Shaping a minibinder for a Crp/Fnr family regulator

A phenylalanine, flanked by glycine and proline on a surface loop, marks this site on the target, a Crp/Fnr family transcriptional regulator from Aquificaceae. All structures and outcomes here come from computation, not experiment.

Target sequence: MIREVSEEVYGFACKLFPFAPEEFKRDLSTRSQKVEIKAGTMLGFPGSQCQVSPIVISGSLKVYLLLESGRELLLYTIGSGETCMFTTISILKNLPYPAYAVAEVDTIGLIMDARTVREFFDRYPQWRNFVLEMIAKNLYGLLTMLNELLSKRVDKRLLRYLYEKSINSKVLRTTHEEIAKDIGTVREVISRLLKDLERDGVIELGRGEIKIKDMERLKRELSF

Starting binder, 91 residues: GKLEKIEAAGIFFNPQPDTDLSEFLNMSPEEQSEMIFLGFFSSPSFIKTLVDSPIAKKKFEEAFFKGMSPEEAEKHRKRAEEKIEEYKEEQ

Predicted structure:
Amino acid sequence: MIREVSEEVYGFACKLFPFAPEEFKRDLSTRSQKVEIKAGTMLGFPGSQCQVSPIVISGSLKVYLLLESGRELLLYTIGSGETCMFTTISILKNLPYPAYAVAEVDTIGLIMDARTVREFFDRYPQWRNFVLEMIAKNLYGLLTMLNELLSKRVDKRLLRYLYEKSINSKVLRTTHEEIAKDIGTVREVISRLLKDLERDGVIELGRGEIKIKDMERLKRELSF
Amino acid sequence: GKLEKIEAAGIFFNPQPDTDLSEFLNMSPEEQSEMIFLGFFSSPSFIKTLVDSPIAKKKFEEAFFKGMSPEEAEKHRKRAEEKIEEYKEEQ
């Protein structure tokens, strides 16, 4: 069955790609299908092969990992005028989808099959730029989140560092900068974490020194 | 234009590869679910994910069986277990 060009889809294409050639906007409108997705609909699962790619018109899709604890770790959301970078990468490189995807709210989207996605990538610089912009945005967002997550692992590395350095003496003669260098982070993170430990009564901070006040609690915190 | 409604889980990622998208969208919900099931279970990496992660398996079942009768859900659950066993035997 051949679908007619929707004036609404064409209008959206013009809004999203205002300076693109008419050929591109018309082709996008003809080869996309407008769909309604109810909130809570799971759209993708890790390990699956992607055959359809979305552009959100209204609403929001959530992309997340499911940790061993059962907790959800949000990677990014997909809002109006955006597409999923993992879906696009999966299609272009024949890689399994690495995450879960769900409609966060009632969502209206445009969907394209994998063959059309590959053809657009080959044919249209406007599509390639759109894809690259989405990858760049989400990659930089993931790097920010990774840095935040590493702060918690830096907590464990700091605790281990303090324990190991205090085997022979409860007083460490060092600086926050030296500790940061030794465990692979920045001084500001170390300073924050040490202040937290002092507030909790685990250590006492002095000029150029750190005194371990509660060795048993330090050991207990290391029991992961 | 008329809006096409999507009720089956995984529609964006796993319709059977040779299916025309317009044709798929005009299928009955039961036909759409069958095509999506076949798409998922044709992927060894997806089956491996279910084998390796009970949490992932539970999550998939909850999403895929949403809105199904208990009889239909049990039918698909048995099919999924058969595909998982086939995968394990081939390893």
């Amino acid at each position: 069955m051949i679908r007619e060009v929707s004036e609404e889809v064409y209008g959206f294409a013009c809004k999203l790609f205002p300076f693109a050639p008419e050929e591109f906007k018309r082709d996008l409108s003809t080869r996309s299908q407008k769909v309604e997705i109810k909130a809570g609909t799971m759209l993708g699962f890790p390990g699956s092969q992607c055959q359809v790619s979305p552009i959100v018109i209204s609403g929001s899709l959530k992309v997340y990992l499911l940790l061993e604890s059962g907790r959800e770790l949000l990677l990014y959301t997909i809002g109006s005028g955006e597409t999923c970078m993992f879906t696009t990468i999966s299609i272009l490189k024949n890689l399994p989808y690495p995450a879960y995807a769900v409609a966060e709210v009632d969502t209206i989207g445009l969907i394209m099959d994998a063959r059309t996605v590959r053809e657009f990538f080959d044919r249209y610089p406007q599509w390639r730029n759109f894809v690259l912009e989405m990858i760049a945005k989400n990659l930089y967002g993931l790097l920010t989140m990774l840095n935040e997550l590493l702060s918690k692992r830096v907590d464990k590395r700091l605790l281990r560092y303090l324990y190991e350095k205090s085997i022979n003496s409860k007083v460490l003669r060092t600086t926050h900068e030296e500790i940061a260098k030794d465990i692979g982070t920045v001084r500001e993170v170390i300073s924050r974490l040490l202040k937290d430990l002092e507030r909790d009564g685990v250590i006492e901070l002095g000029r150029g020194e750190i005194k371990i006040k509660d060795m048993e609690r330090l050991k207990r915190e290391l029991s992961f | 234009g008329k809006l096409e409604k999507i009720e089956a889980a995984g529609i964006f990622f796993n319709p059977q590869p040779d299916t025309d998208l317009s044709e798929f969208l005009n299928m009955s919900p039961e036909e759409q679910s069958e095509m999506i099931f076949l798409g998922f279970f044709s992927s060894p990496s997806f089956i491996k994910t279910l084998v390796d992660s009970p949490i992932a398996k539970k999550k998939f079942e909850e999403a895929f069986f949403k809105g199904m009768s208990p009889e239909e859900a049990e039918k698909h659950r048995k099919r999924a277990e058969e595909k998982i066993e086939e995968y394990k035997e081939e390893q």

Each candidate makes replacements in the template, the best binder so far, and is compared with it.

Q: Is predicted binding weaker or stronger with I to V at position 6, L to F at position 21 and K to I at position 59?

A: Much weaker. In the template, strand residue I6 pairs with target E36, while helical L21 meets target I111 and K59 forms a salt bridge with target E72. The candidate cannot be placed reliably, so contacts cannot assign blame.

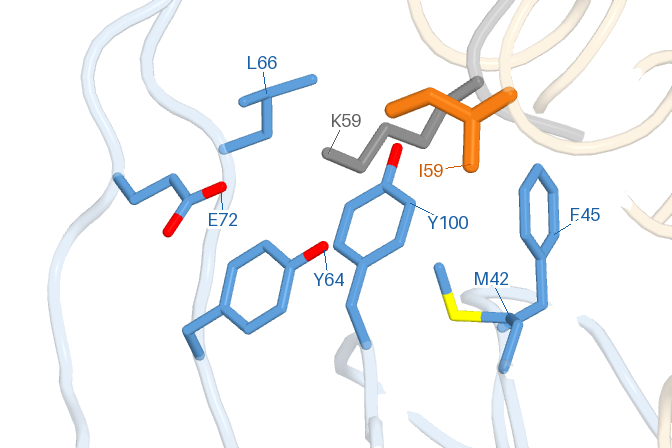
K to I at position 59, old side chain gray and new orange, with target Y64, E72 and Y100 in blue. Dashes in these pictures mark polar contacts in a single prediction; the description keeps to bonds found in a majority of the models.

Q: Would F to Q at position 46 make modelled binding worse or better?

A: Worse. This helix position gains a hydrogen bond to target S48 but loses packing against F45 and a backbone bond to G47. A polar amide seems a poor substitute for the ring.

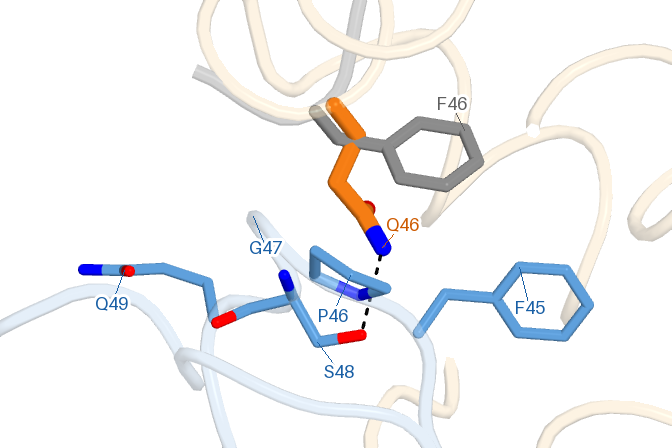
F to Q at position 46, beside target F45, G47 and S48.

Q: What is the predicted outcome of A to M at position 9, N to V at position 14 and T to W at position 49?

A: A large reduction. Loop residues M9 and V14 reach target F45 and V52 respectively, and helical W49 reaches target F45 and Y100. Hydrogen bonds to target S48 and P46 disappear, but no single cause can be isolated.

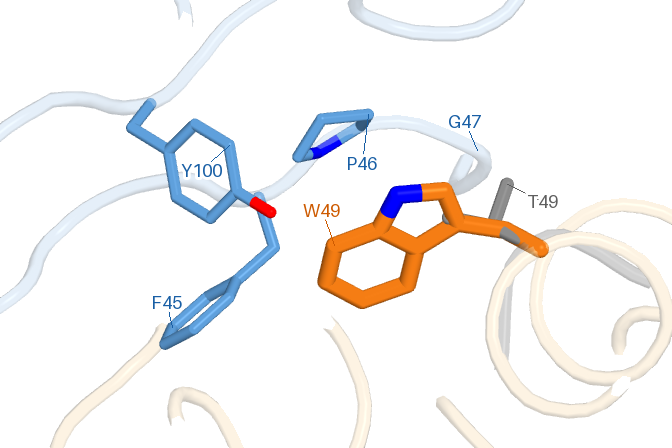
T to W at position 49, near target F45, P46 and Y100.

Q: Are L to S at position 3, G to F at position 10 and L to T at position 21 expected to hurt binding?

A: Yes, they likely hurt it. Binder S3 trades packing for a hydrogen bond, F10 loses the backbone bond to target M42, and T21 keeps only target I111. Any of these may contribute.

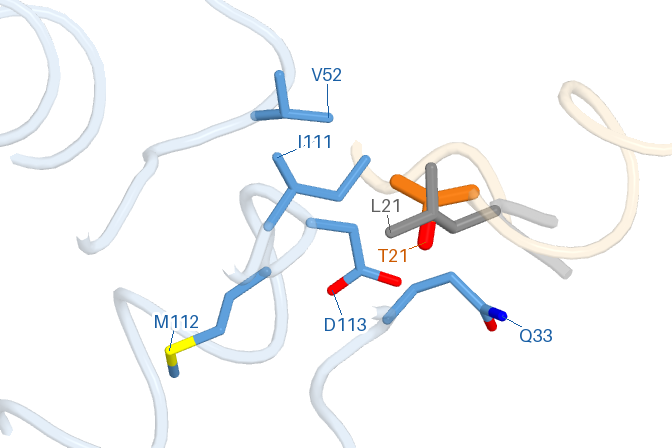
L to T at position 21, near target Q33, I111 and M112.

Q: Is computed binding weaker or stronger with I to A at position 55?

A: Neither, so the template stays. This helical isoleucine rests against target L66 and E68, whereas alanine only grazes L66, suggesting that this packing adds little.

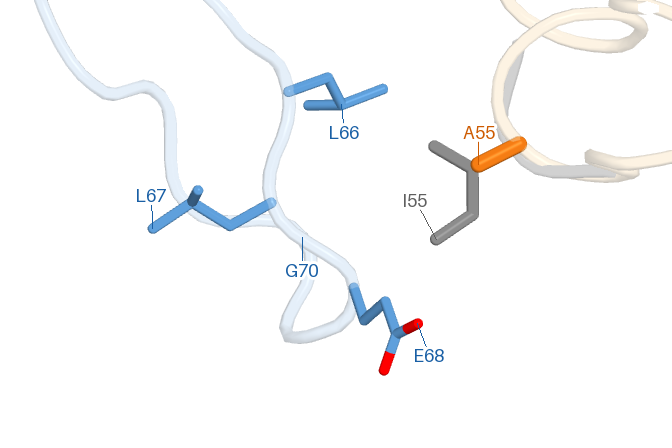
I to A at position 55, beside target L66 and E68.

Q: Would G to M at position 10, F to E at position 13 and P to T at position 17 make predicted binding worse or better?

A: Worse. In this binder loop, M10 exchanges its backbone bond for packing, E13 abandons the ring's contacts with target G44, C50 and Y97, and T17 leaves target Q51. Their effects cannot be separated.

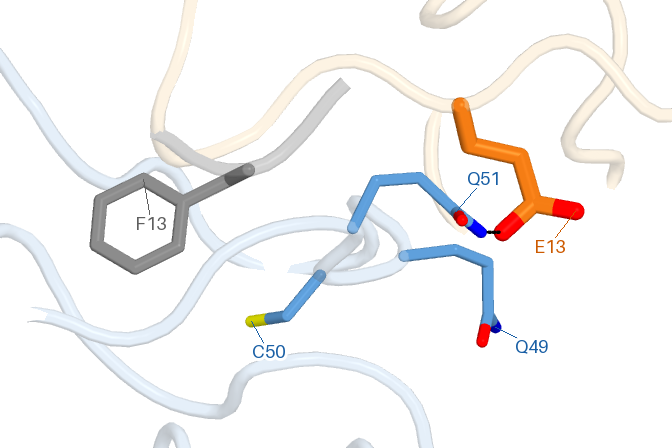
F to E at position 13, near target Q49 and C50, with the old binder overlaid on the new pose.

Q: What is the modelled outcome of N to L at position 14?

A: An improvement, and this becomes the template. The loop gives up a hydrogen bond to target S48 to pack against V52, while binder F12 gains target G44, T87 and Y97. Leucine may seat the loop better, though valine also reaches V52 in an earlier, losing combination.

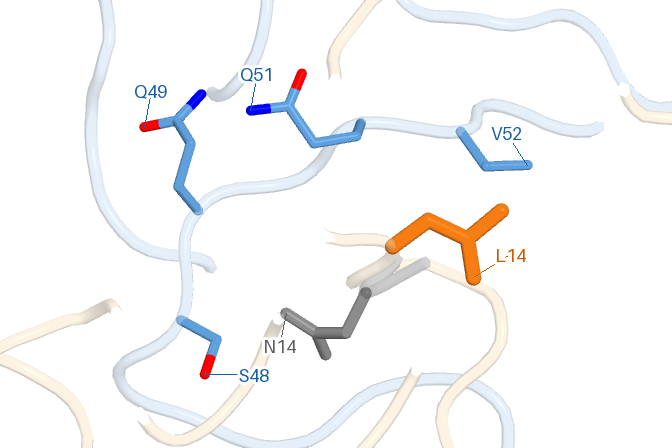
N to L at position 14, near target S48 and V52.

Q: Is G to D at position 10 expected to hurt binding?

A: Yes, severely. The backbone bond to target M42 survives, but those from binder I6 and F12 to target E36 and L43 go. Glycine probably permits a loop shape that larger residues disturb.

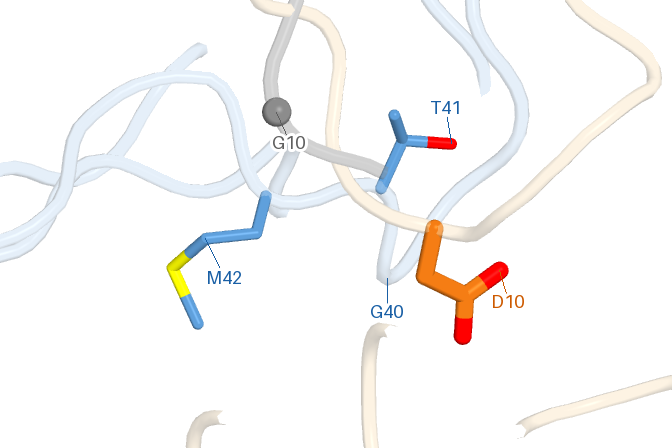
G to D at position 10, near target T41 and M42, with the old binder overlaid on the new pose.

Q: Is predicted binding weaker or stronger with F to L at position 13?

A: Weaker. The ring nestles among target G44, F45, S48, Q49, C50 and Y97, while leucine retains only S48 and Q49. This hollow appears to suit a broad aromatic face.

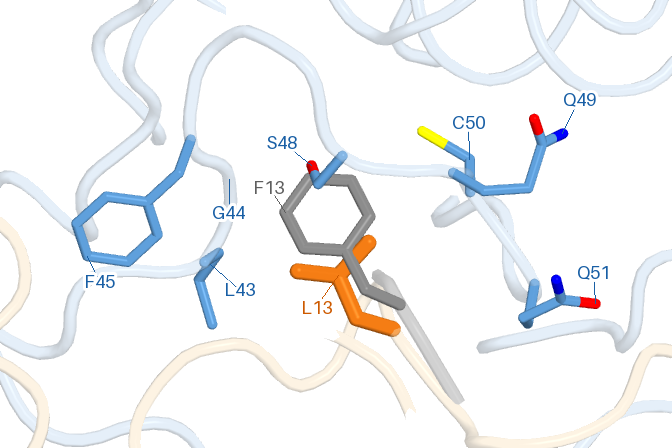
F to L at position 13, beside target F45, S48 and C50.

Q: Would D to N at position 18, F to L at position 46 and K to Q at position 59 make computed binding worse or better?

A: Far worse. Loop position 18 lets go of target R115, and binder P17 loses nearby backbone bonds. Binder L46 and Q59 keep their packing, though L46 loses the backbone bond to target G47. The responsible replacement is unclear.

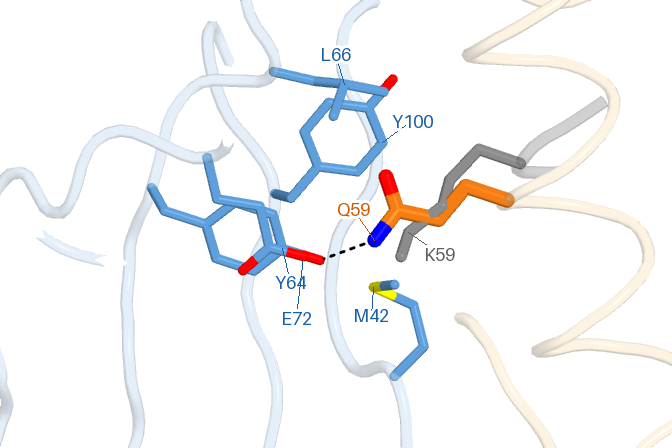
K to Q at position 59, near target Y64, L66 and Y100.

Q: What is the predicted outcome of E to Y at position 4?

A: An improvement, which is carried forward. Both residues pair with target E36 through the strand backbone, and binder E7 now touches target K38. Removing a negative charge near E36 may help, but the contacts offer little explanation.

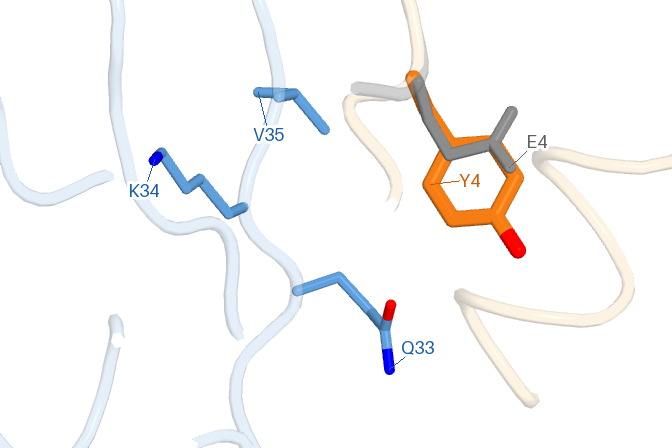
E to Y at position 4, alongside target Q33, K34 and V35.

Q: Is Q to S at position 16 expected to hurt binding?

A: No, it probably stays the same. Either loop residue merely brushes target Q51, and the template is unchanged.

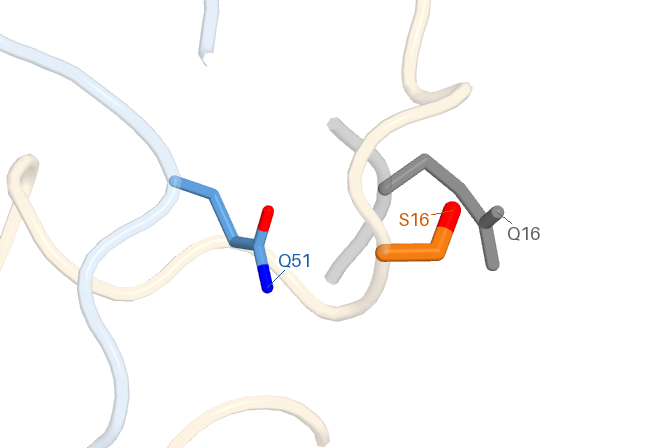
Q to S at position 16, near target Q51.

Q: Is modelled binding weaker or stronger with L to H at position 25?

A: Much weaker. Leucine on the first helix lies against target Q33 and V35, while histidine finds no lasting partner. The patch around V35 probably favors a nonpolar side chain.

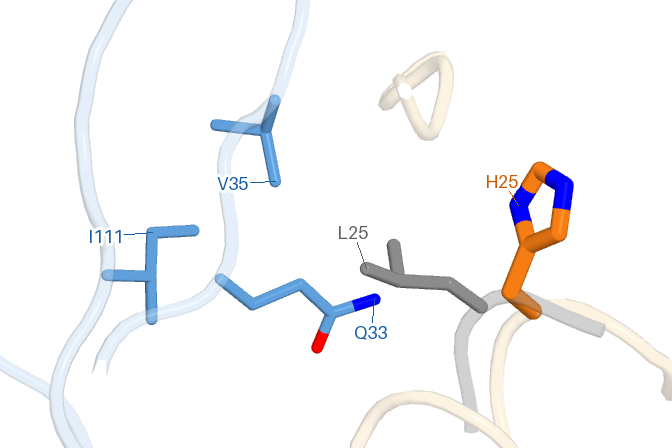
L to H at position 25, near target Q33, V35 and I111.

Q: Would S to T at position 43 make predicted binding worse or better?

A: Worse. This loop serine hydrogen-bonds to the backbone of target G47, whereas threonine only leans on target S48. Its extra methyl may misalign the hydroxyl.

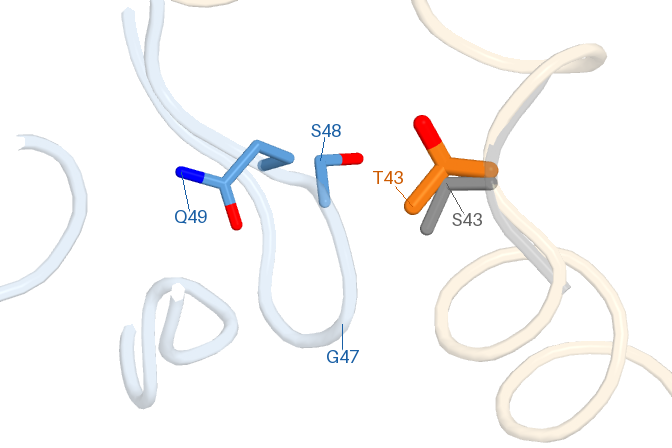
S to T at position 43, beside target G47 and S48.

Q: What is the computed outcome of Q to S at position 16, S to E at position 22 and F to L at position 40?

A: An improvement, and all three enter the template. Helix position 22, previously just skimming target Q33, forms a salt bridge with target R3. Binder L40 keeps target F45, and S16 remains peripheral. Charge pairing is a plausible cause, but is not tested alone.

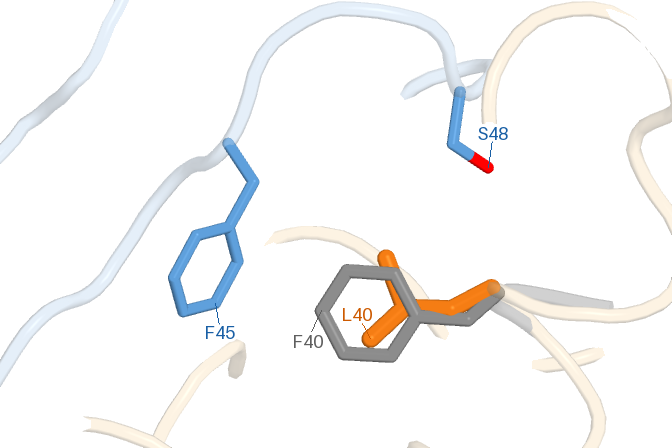
F to L at position 40, near target F45 and S48.

Q: Are F to R at position 13, A to R at position 56 and A to I at position 63 expected to hurt binding?

A: Yes, they likely do. Binder R13 swaps aromatic packing for a hydrogen bond to the backbone of target Q49. On the fourth helix, R56 hardly reaches the target and I63 keeps alanine's partners. The missing ring is a likely but unproven cause.

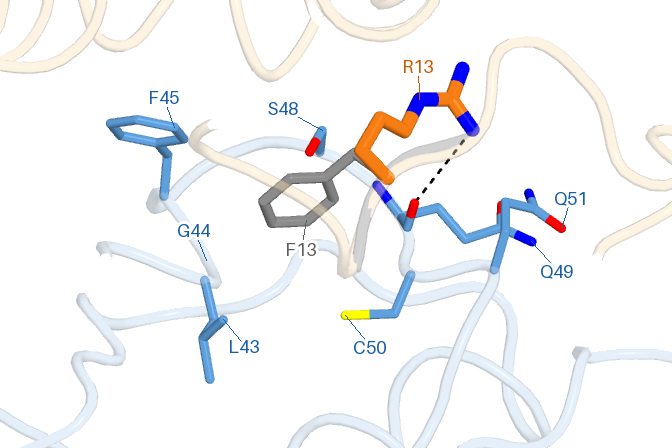
F to R at position 13, near target F45, Q49 and C50.

Q: Is predicted binding weaker or stronger with K to L at position 59?

A: Neither, so the template keeps lysine. Leucine retains target Y100 but loses Y64, L66 and the E72 salt bridge, which therefore seems dispensable.

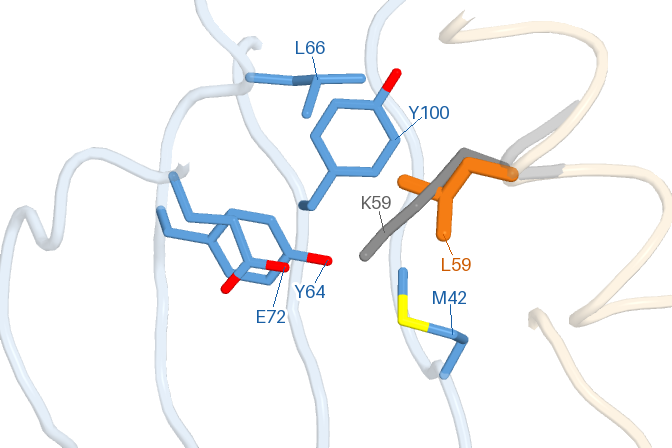
K to L at position 59, near target Y64, E72 and Y100.

The best design, predicted to bind far better than the start, carries E to Y at position 4, N to L at position 14, Q to S at position 16, S to E at position 22 and F to L at position 40.

Final sequence: GKLYKIEAAGIFFLPSPDTDLEEFLNMSPEEQSEMIFLGLFSSPSFIKTLVDSPIAKKKFEEAFFKGMSPEEAEKHRKRAEEKIEEYKEEQ

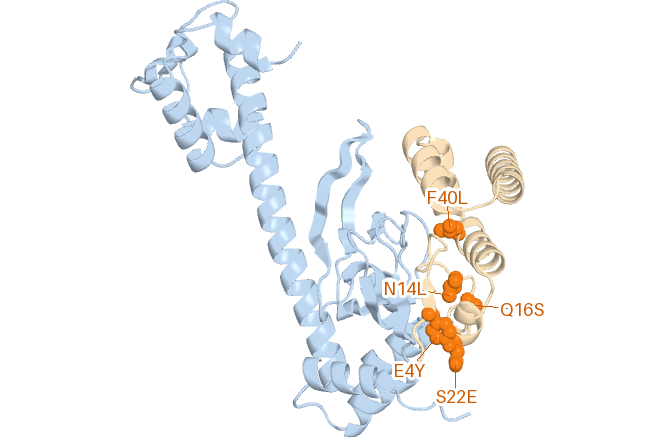
The final complex, target pale blue and binder pale orange, with side chains that differ from the start as orange spheres.

The predictions favor a binder strand, with tyrosine at position 4, paired along target K34 to E36. The following loop does best with glycine at 10, phenylalanine at 13 and leucine at 14 against target V52. Binder F12 also packs extensively, though it is never varied. On the first helix, leucines at 21 and 25 cover the patch around target I111, and glutamate at 22 complements target R3. Binder S43 and F46 hold the target loop around G47, while positions 16, 55 and 59 tolerate some change.

The predictions argue against enlarging binder G10, removing the rings at 13 or 46, putting a polar residue at 25, or branching the side chain at 43.